Client: A phenylalanine stands among polar side chains on one helix of my target, an aldolase from Alphaproteobacteria. My binder is a nanobody, numbered sequentially along its chain.

Target: MADTFKEKGKGEEQKYNLSQELLFKANSRRNKLLGLWLSEQHFGLQGAAAQEYANELVMIDLDAPGIENVIEKIMLDVEKRACKLSEQLLREKIAELQKVAENQVKNEE

Starting nanobody: EVQLVESGGGLVQAGGSLRLSCVASGIDLRKNIMAWYRQPPGNERDWVATIFLSTIGYADSVKGRFTVSRDNAKNTLYLQMNSLEPEDTATYYCWDQKNKIWGQGTLVTVSS

In silico complex, binder last:
């Protein structure tokens, strides 16, 4: 007979791993969607260039986890490209895309 | 102390295959976000692939040709590289996101 404590511990580890994997997928998806949106709506990037920018945002978050680093990178790009996108509007879009990304990841699993 | 040691690089002809290894110590490879990067001569380090638990992502340039796998018993991450092209010439690094630790790199040279 399997040890009840071992079975409970295994179940809790699986639940924890699932939640961490979903968070990783959702954050990566959010950053990807954000990069594609910025490319289309503000930076005039399409196709491979848009995909490359989106992947760069994903990599920034991986390298230095936290939305603030992603925002800092974007605001520097906005300034370099002379775009009219405020940090407040950017944060509103990030919040919107977080919900979209979480929904997309849940529907895939 | 966290350490990553890459190996398996070398000279290979175009169309060939190589398997790179990254032996990890001081971390639980199963639960960390791990990645492969490469640095072509004279260029910046480029992302190649990321693995976390059962989720693996690949750069478009290597998708379908490169495969990441993990051997938990040996605490080793692998990069299987098939259909190699001269553009794949680079020093390949493994990276542990949690500790921000790189390996020393292993050089892959693909001749035409």
């Amino acid at each position: 007979m399997a040890d009840t404590f071992k079975e409970k511990g295994k179940g809790e580890e699986q639940k924890y791993n699932l939640s961490q994997e979903l968070l990783f997928k959702a954050n990566s998806r959010r950053n990807k969607l954000l990069g594609l949106w910025l490319s289309e709506q503000h930076f005039g990037l399409q196709g491979a260039a848009a995909q490359e920018y989106a992947n760069e945002l994903v990599m920034i978050d991986l390298d230095a986890p936290g939305i603030e680093n992603v925002i800092e990178k974007i605001m520097l790009d906005v300034e370099k490209r002379a775009c009219k996108l405020s940090e407040q509007l950017l944060r509103e879009k990030i919040a919107e895309l977080q919900k979209v990304a979480e929904n997309q990841v849940k529907n895939e699993e | 102390e966290v350490q990553l040691v890459e190996s398996g690089g070398g000279l290979v002809q175009a169309g060939g295959s190589l398997r790179l290894s990254c032996v990890a110590s001081g971390i639980d490879l199963r639960k960390n976000i791990m990645a492969w990067y490469r640095q072509p001569p004279g260029n910046e380090r480029d992302w190649v692939a990321t693995i976390f638990l059962s989720t693996i992502g690949y750069a478009d340039s290597v998708k379908g040709r490169f495969t990441v796998s993990r051997d938990n018993a040996k605490n080793t991450l692998y990069l299987q590289m098939n259909s190699l092209e001269p553009e794949d010439t680079a020093t390949y690094y493994c990276w542990d996101q949690k500790n921000k630790i790189w390996g020393q790199g292993t050089l892959v040279t693909v001749s035409s």

Consultant: That is target F24, near E21 and K25, with M59, L62 and D63 on another helical stretch. Every structure and binding effect here is computed, not measured.

Client: What does I33V do in CDR1?

Consultant: It is predicted to destabilize the complex. Binder I33 rests against target F24, while the valine variant has no reliable pose. The starting interface may be too fragile to spare a methyl group.

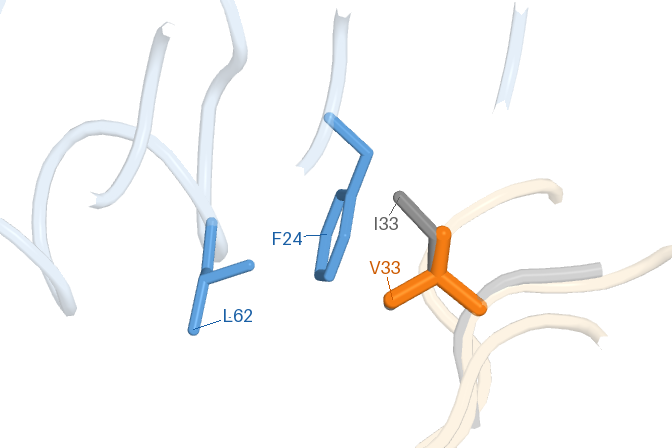
I33V near target F24 and L62, with the old side chain gray, the new one orange and target residues blue. Each close-up shows one of several predicted models, with close polar atoms joined by dashes; the text counts only contacts that most of the models share.

Client: What about T50F and L53K in CDR2, with W95F in CDR3?

Consultant: The combination is computed to be unfavorable. Originally T50 grazes target F24 and L62, L53 lies against N17 and E21, and W95 meets D63. The variant cannot be placed confidently, and no single mutation can be blamed.

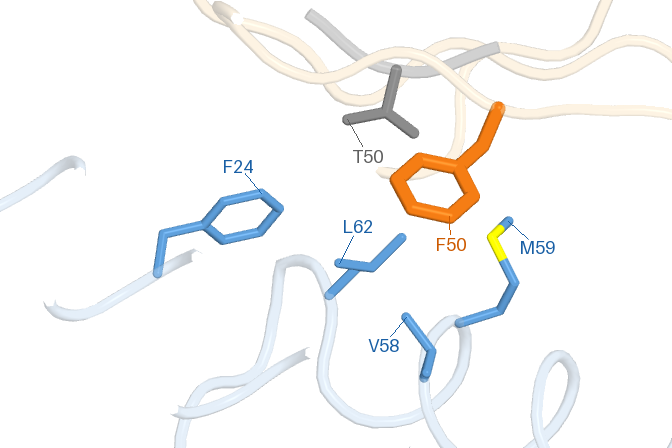
T50F with target F24, V58, M59 and L62.

Client: And L53H, S54H and T55W?

Consultant: These are predicted to destabilize the complex. Binder S54 and T55 hydrogen-bond to target E21, beside L53. Bulky rings might disrupt that arrangement, but the new pose is too uncertain to say.

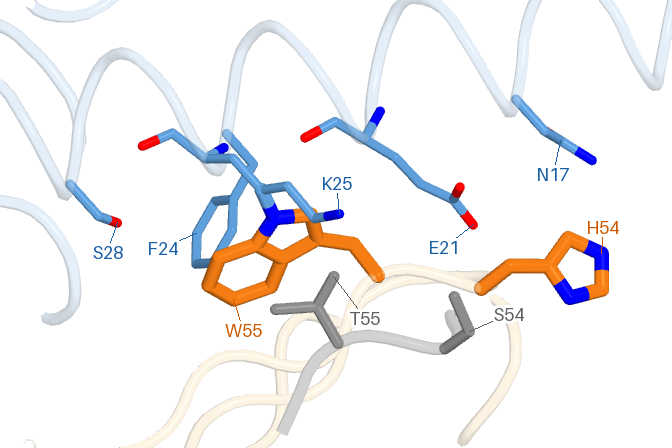
T55W and S54H with target N17, E21, F24, K25 and S28.

Client: How does the trial with T50A, L53R and G57I fare?

Consultant: It is predicted to stabilize the complex and becomes the baseline. Where glycine has no steady contact, I57 reaches target F24, S28 and L62. A50 settles against L62, and R53 hydrogen-bonds to Q20. Framework Y37 also gains target M59, and W47 gains V58 and L62. Broader nonpolar burial plausibly helps.

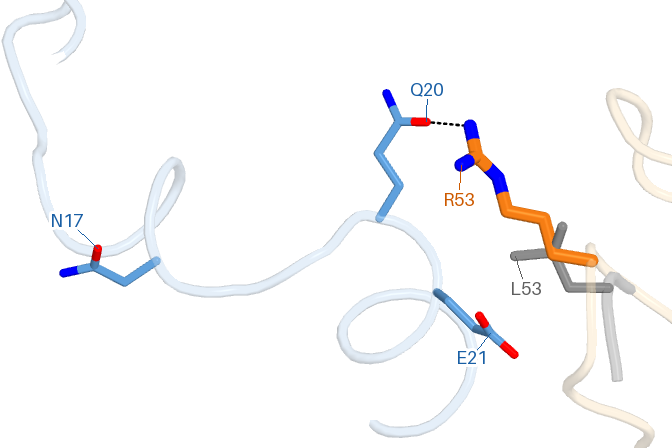
L53R with target N17, Q20 and E21.

Client: What if I57G restores the glycine?

Consultant: That is computed to be strongly unfavorable. Without the side chain spanning target F24 and L62, no dependable pose remains. This isolates I57 as important to the baseline.

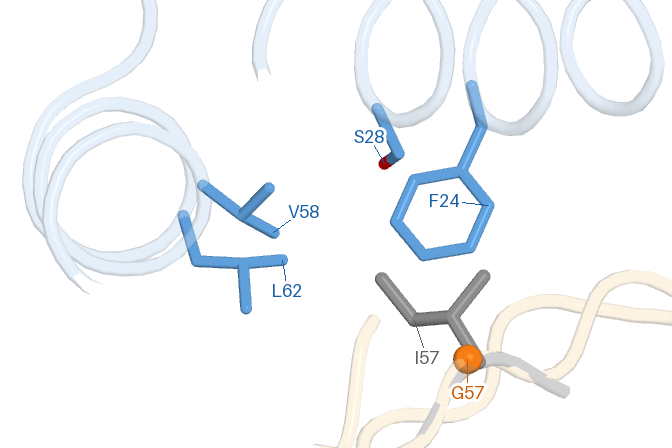
I57G, laid onto the earlier design's pose, with target F24, S28, V58 and L62.

Client: Suppose we combine I33T, I57L and K100A?

Consultant: The prediction is that they destabilize the complex. T33 still meets target F24, but L57 keeps F24 and S28 while losing L62. In CDR3, A100 gives up lysine's hydrogen bond to the target D63 backbone. Either loss could outweigh the bond binder Q97 gains to the L62 backbone.

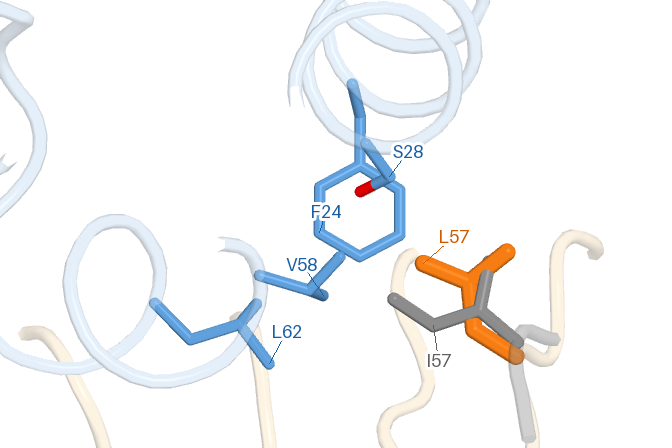
I57L with target F24, S28, V58 and L62.

Client: What does K100R do?

Consultant: It is computed to be favorable and is carried forward. Arginine keeps the bond to the target D63 backbone, while binder D46 and W47 gain hydrogen bonds to target N55. Its longer reach and extra donors may let the framework seat better.

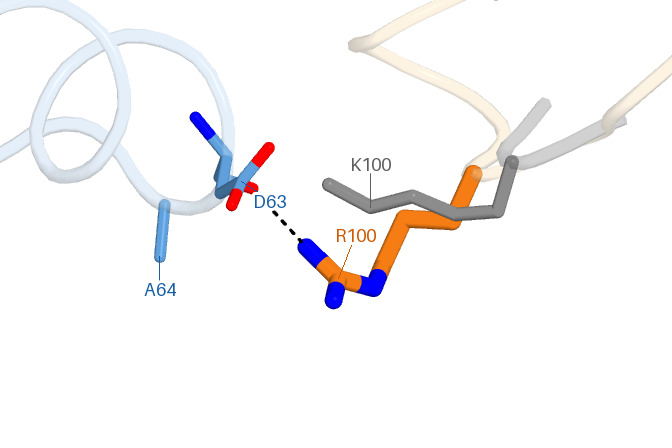
K100R with target D63 and A64.

Client: And K31N in CDR1, with A50T and R53L?

Consultant: This trial comes out as unfavorable in the computation. K31 has no steady partner, and N31 only brushes target N17. T50 keeps L62, but L53 replaces arginine's hydrogen bond, now to N17, with packing. Despite gains elsewhere, binder Y37 loses M59, and D46 and W47 each lose a bond to N55. The mutations' shares are unresolved.

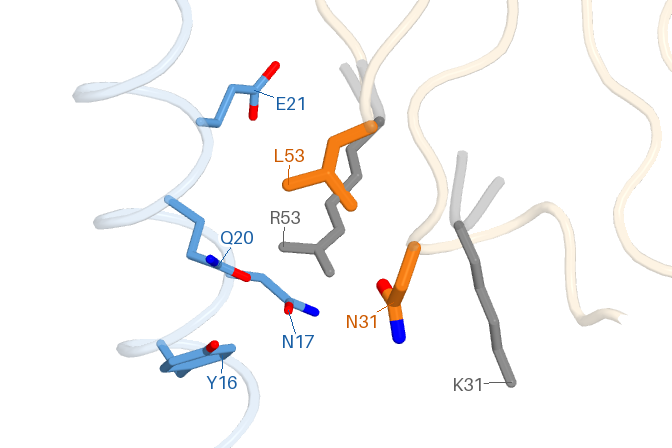
R53L and K31N with target Y16, N17, Q20 and E21.

Client: What happens with I33V on the present baseline?

Consultant: Here it is predicted to stabilize the complex, and it stays. Both side chains lie against target F24, so the contacts do not explain the gain. The same mutation can evidently fare differently once its surroundings change.

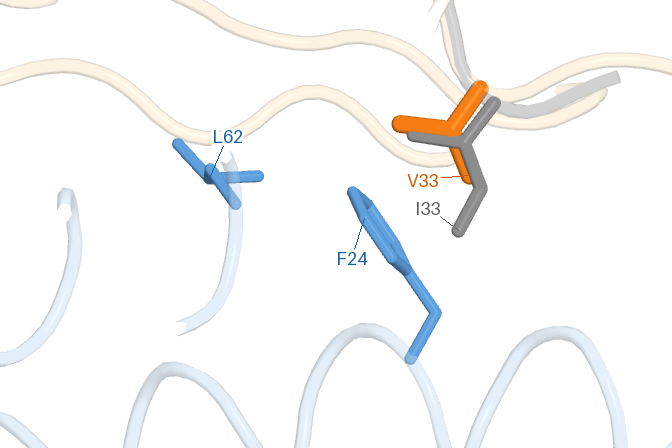
I33V with target F24 and L62.

Client: How about R100Y?

Consultant: Tyrosine is predicted to destabilize the complex. It merely skims target D63, A64 and P65, losing the backbone hydrogen bond, and binder D46 and W47 lose bonds to N55. A flexible donor seems to suit this spot better than a ring.

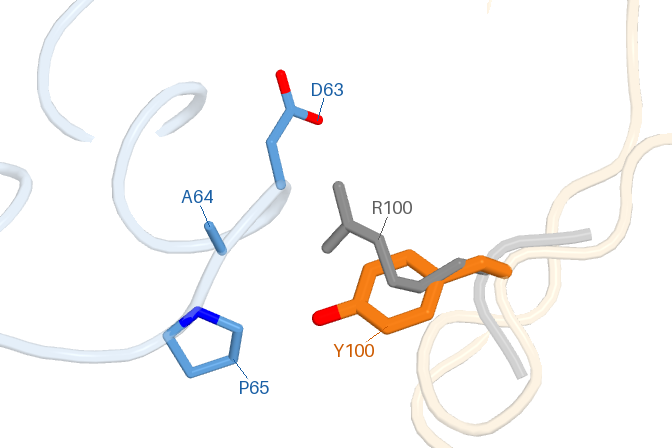
R100Y with target D63, A64 and P65.

Client: What of S54N, I56P and A59L around CDR2?

Consultant: Together they are computed to be favorable, giving a new baseline. L59 packs against target N55, which alanine hardly reaches, and binder I57 gains K25. N54 keeps only the backbone bond to E21, and T55 loses its own. Neither I56 nor P56 has a steady contact, though proline may stiffen the loop. Credit belongs to the set.

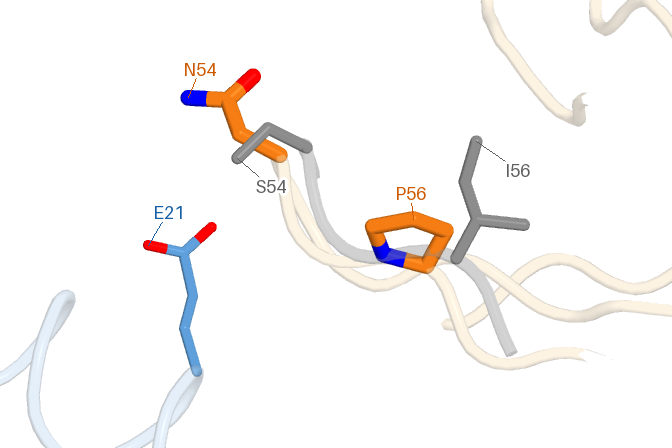
S54N and I56P with target E21.

Client: And Q97R in CDR3?

Consultant: Computation finds it unfavorable. Glutamine hydrogen-bonds to the target L62 backbone and lies against P65. Arginine keeps P65 and touches L62 but bonds to the D61 backbone, perhaps a poorer geometry for its longer chain.

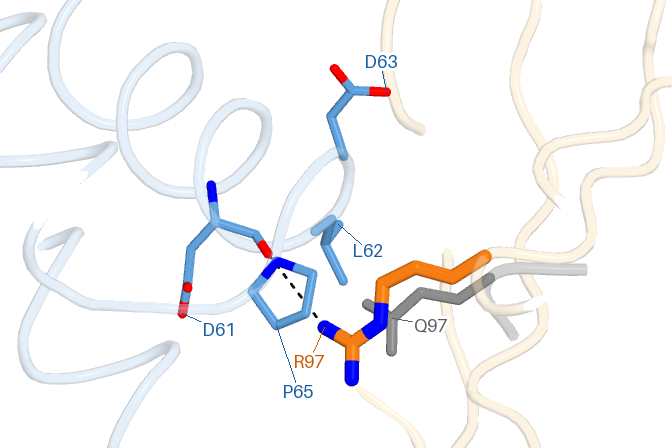
Q97R with target D61, L62, D63 and P65.

Client: Does I51K in CDR2 matter?

Consultant: It is computed to be about neutral, so the baseline stands. Either residue only grazes target F24, which probably explains the tolerance, and binder T55 gains a bond to E21 without evident benefit.

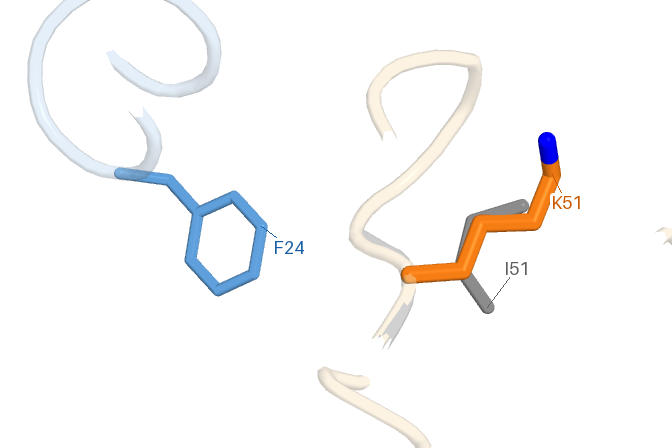
I51K with target F24.

Client: What about its neighbor, with F52A?

Consultant: That is predicted to destabilize the complex greatly. The binder's ring covers target Q20 and F24. Alanine retains only F24, and binder I57 loses K25. Removing the ring likely leaves a gap in the central packing.

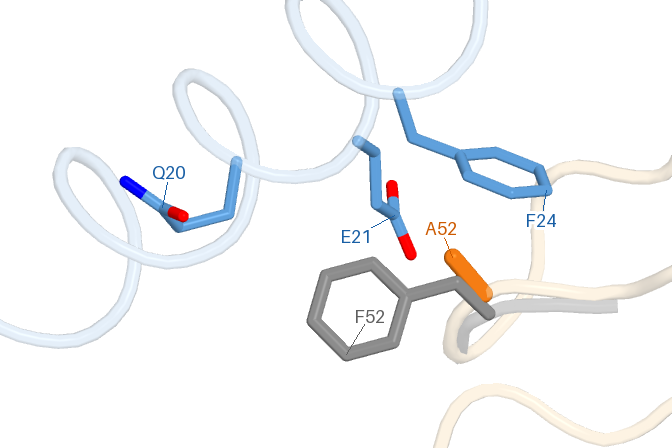
F52A with target Q20, E21 and F24.

Client: And W95L?

Consultant: Leucine is computed to be unfavorable. W95 now only brushes target L62 and D63, and L95 just L62. Binder N54 loses its E21 bond while T55 gains one. These contacts explain little, though tryptophan may support the binder's own shape.

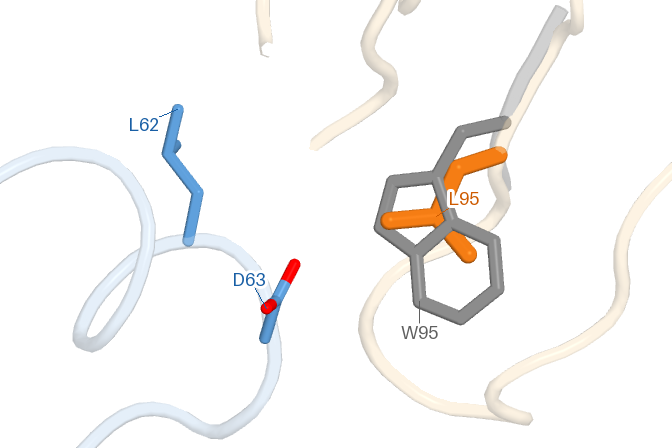
W95L with target L62 and D63.

Client: How do N54R, T55D and L59Y fare?

Consultant: A large destabilization is predicted. R54 adds a salt bridge to target E21, and Y59 meets N55 as leucine does. D55 keeps threonine's packing on E21 and K25 but brings negative charge close to E21. Repulsion is a plausible cause, though this trial does not isolate it.

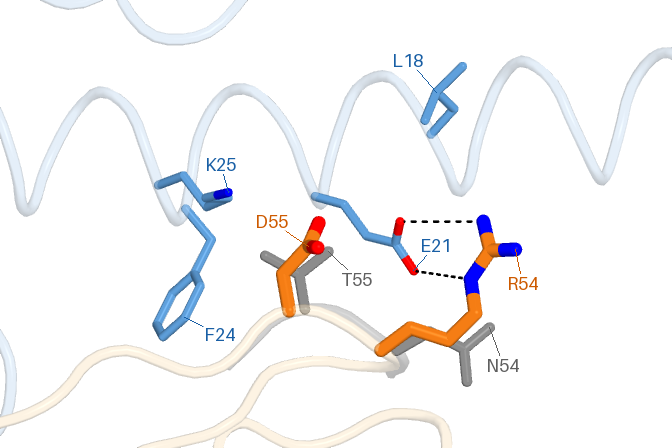
T55D and N54R with target L18, E21, F24 and K25.

Client: What does N54S do?

Consultant: Predicted stability is essentially unchanged, so N54 stays. Serine keeps the backbone bond to target E21 and adds a side-chain bond, as does binder T55. This suggests that the earlier gain owes more to I56P, A59L or both.

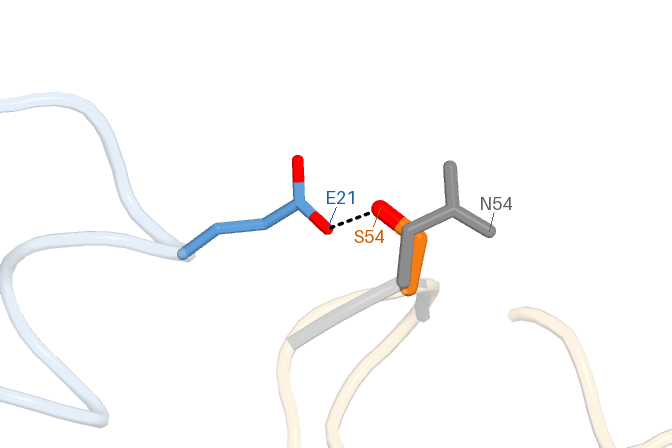
N54S with target E21.

Client: Which design is best overall?

Consultant: The baseline carrying I33V, T50A, L53R, S54N, I56P, G57I, A59L and K100R. It is predicted to form a far more stable complex than the start, with a confidently modelled interface.

Final nanobody: EVQLVESGGGLVQAGGSLRLSCVASGIDLRKNVMAWYRQPPGNERDWVAAIFRNTPIYLDSVKGRFTVSRDNAKNTLYLQMNSLEPEDTATYYCWDQKNRIWGQGTLVTVSS

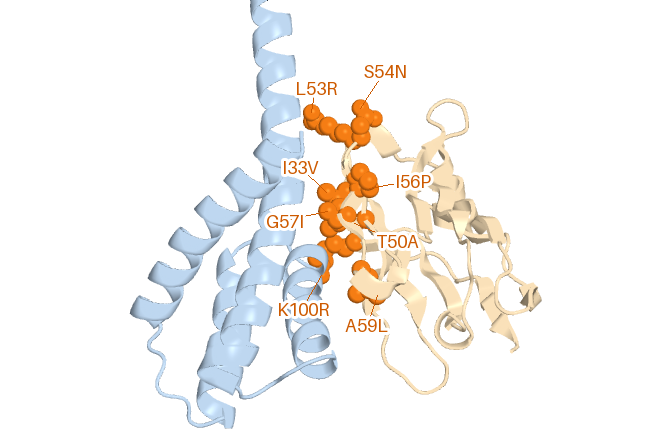
The final complex, with the target pale blue, the binder pale orange and side chains that differ from the start as orange spheres.

Client: So what does this target want from a binder?

Consultant: The predictions favor nonpolar cover around target F24, above all an aromatic ring at binder 52 and isoleucine at 57, with valine at 33 once those are in place. Binder Y37, W47 and A50 extend that cover across target V58, M59 and L62, and L59 meets N55.

At the edge, they favor hydrogen-bond donors that fit the target's backbone: binder Q97 for L62 and R100 for D63. Beside target E21, serine or asparagine serves at binder 54, and position 51 tolerates lysine.

They argue against shrinking binder 52, 57 or 95, lengthening 97 to arginine, or putting tyrosine at 100. Less certainly, since those mutations come in groups, they disfavor bulky rings or negative charge next to target E21.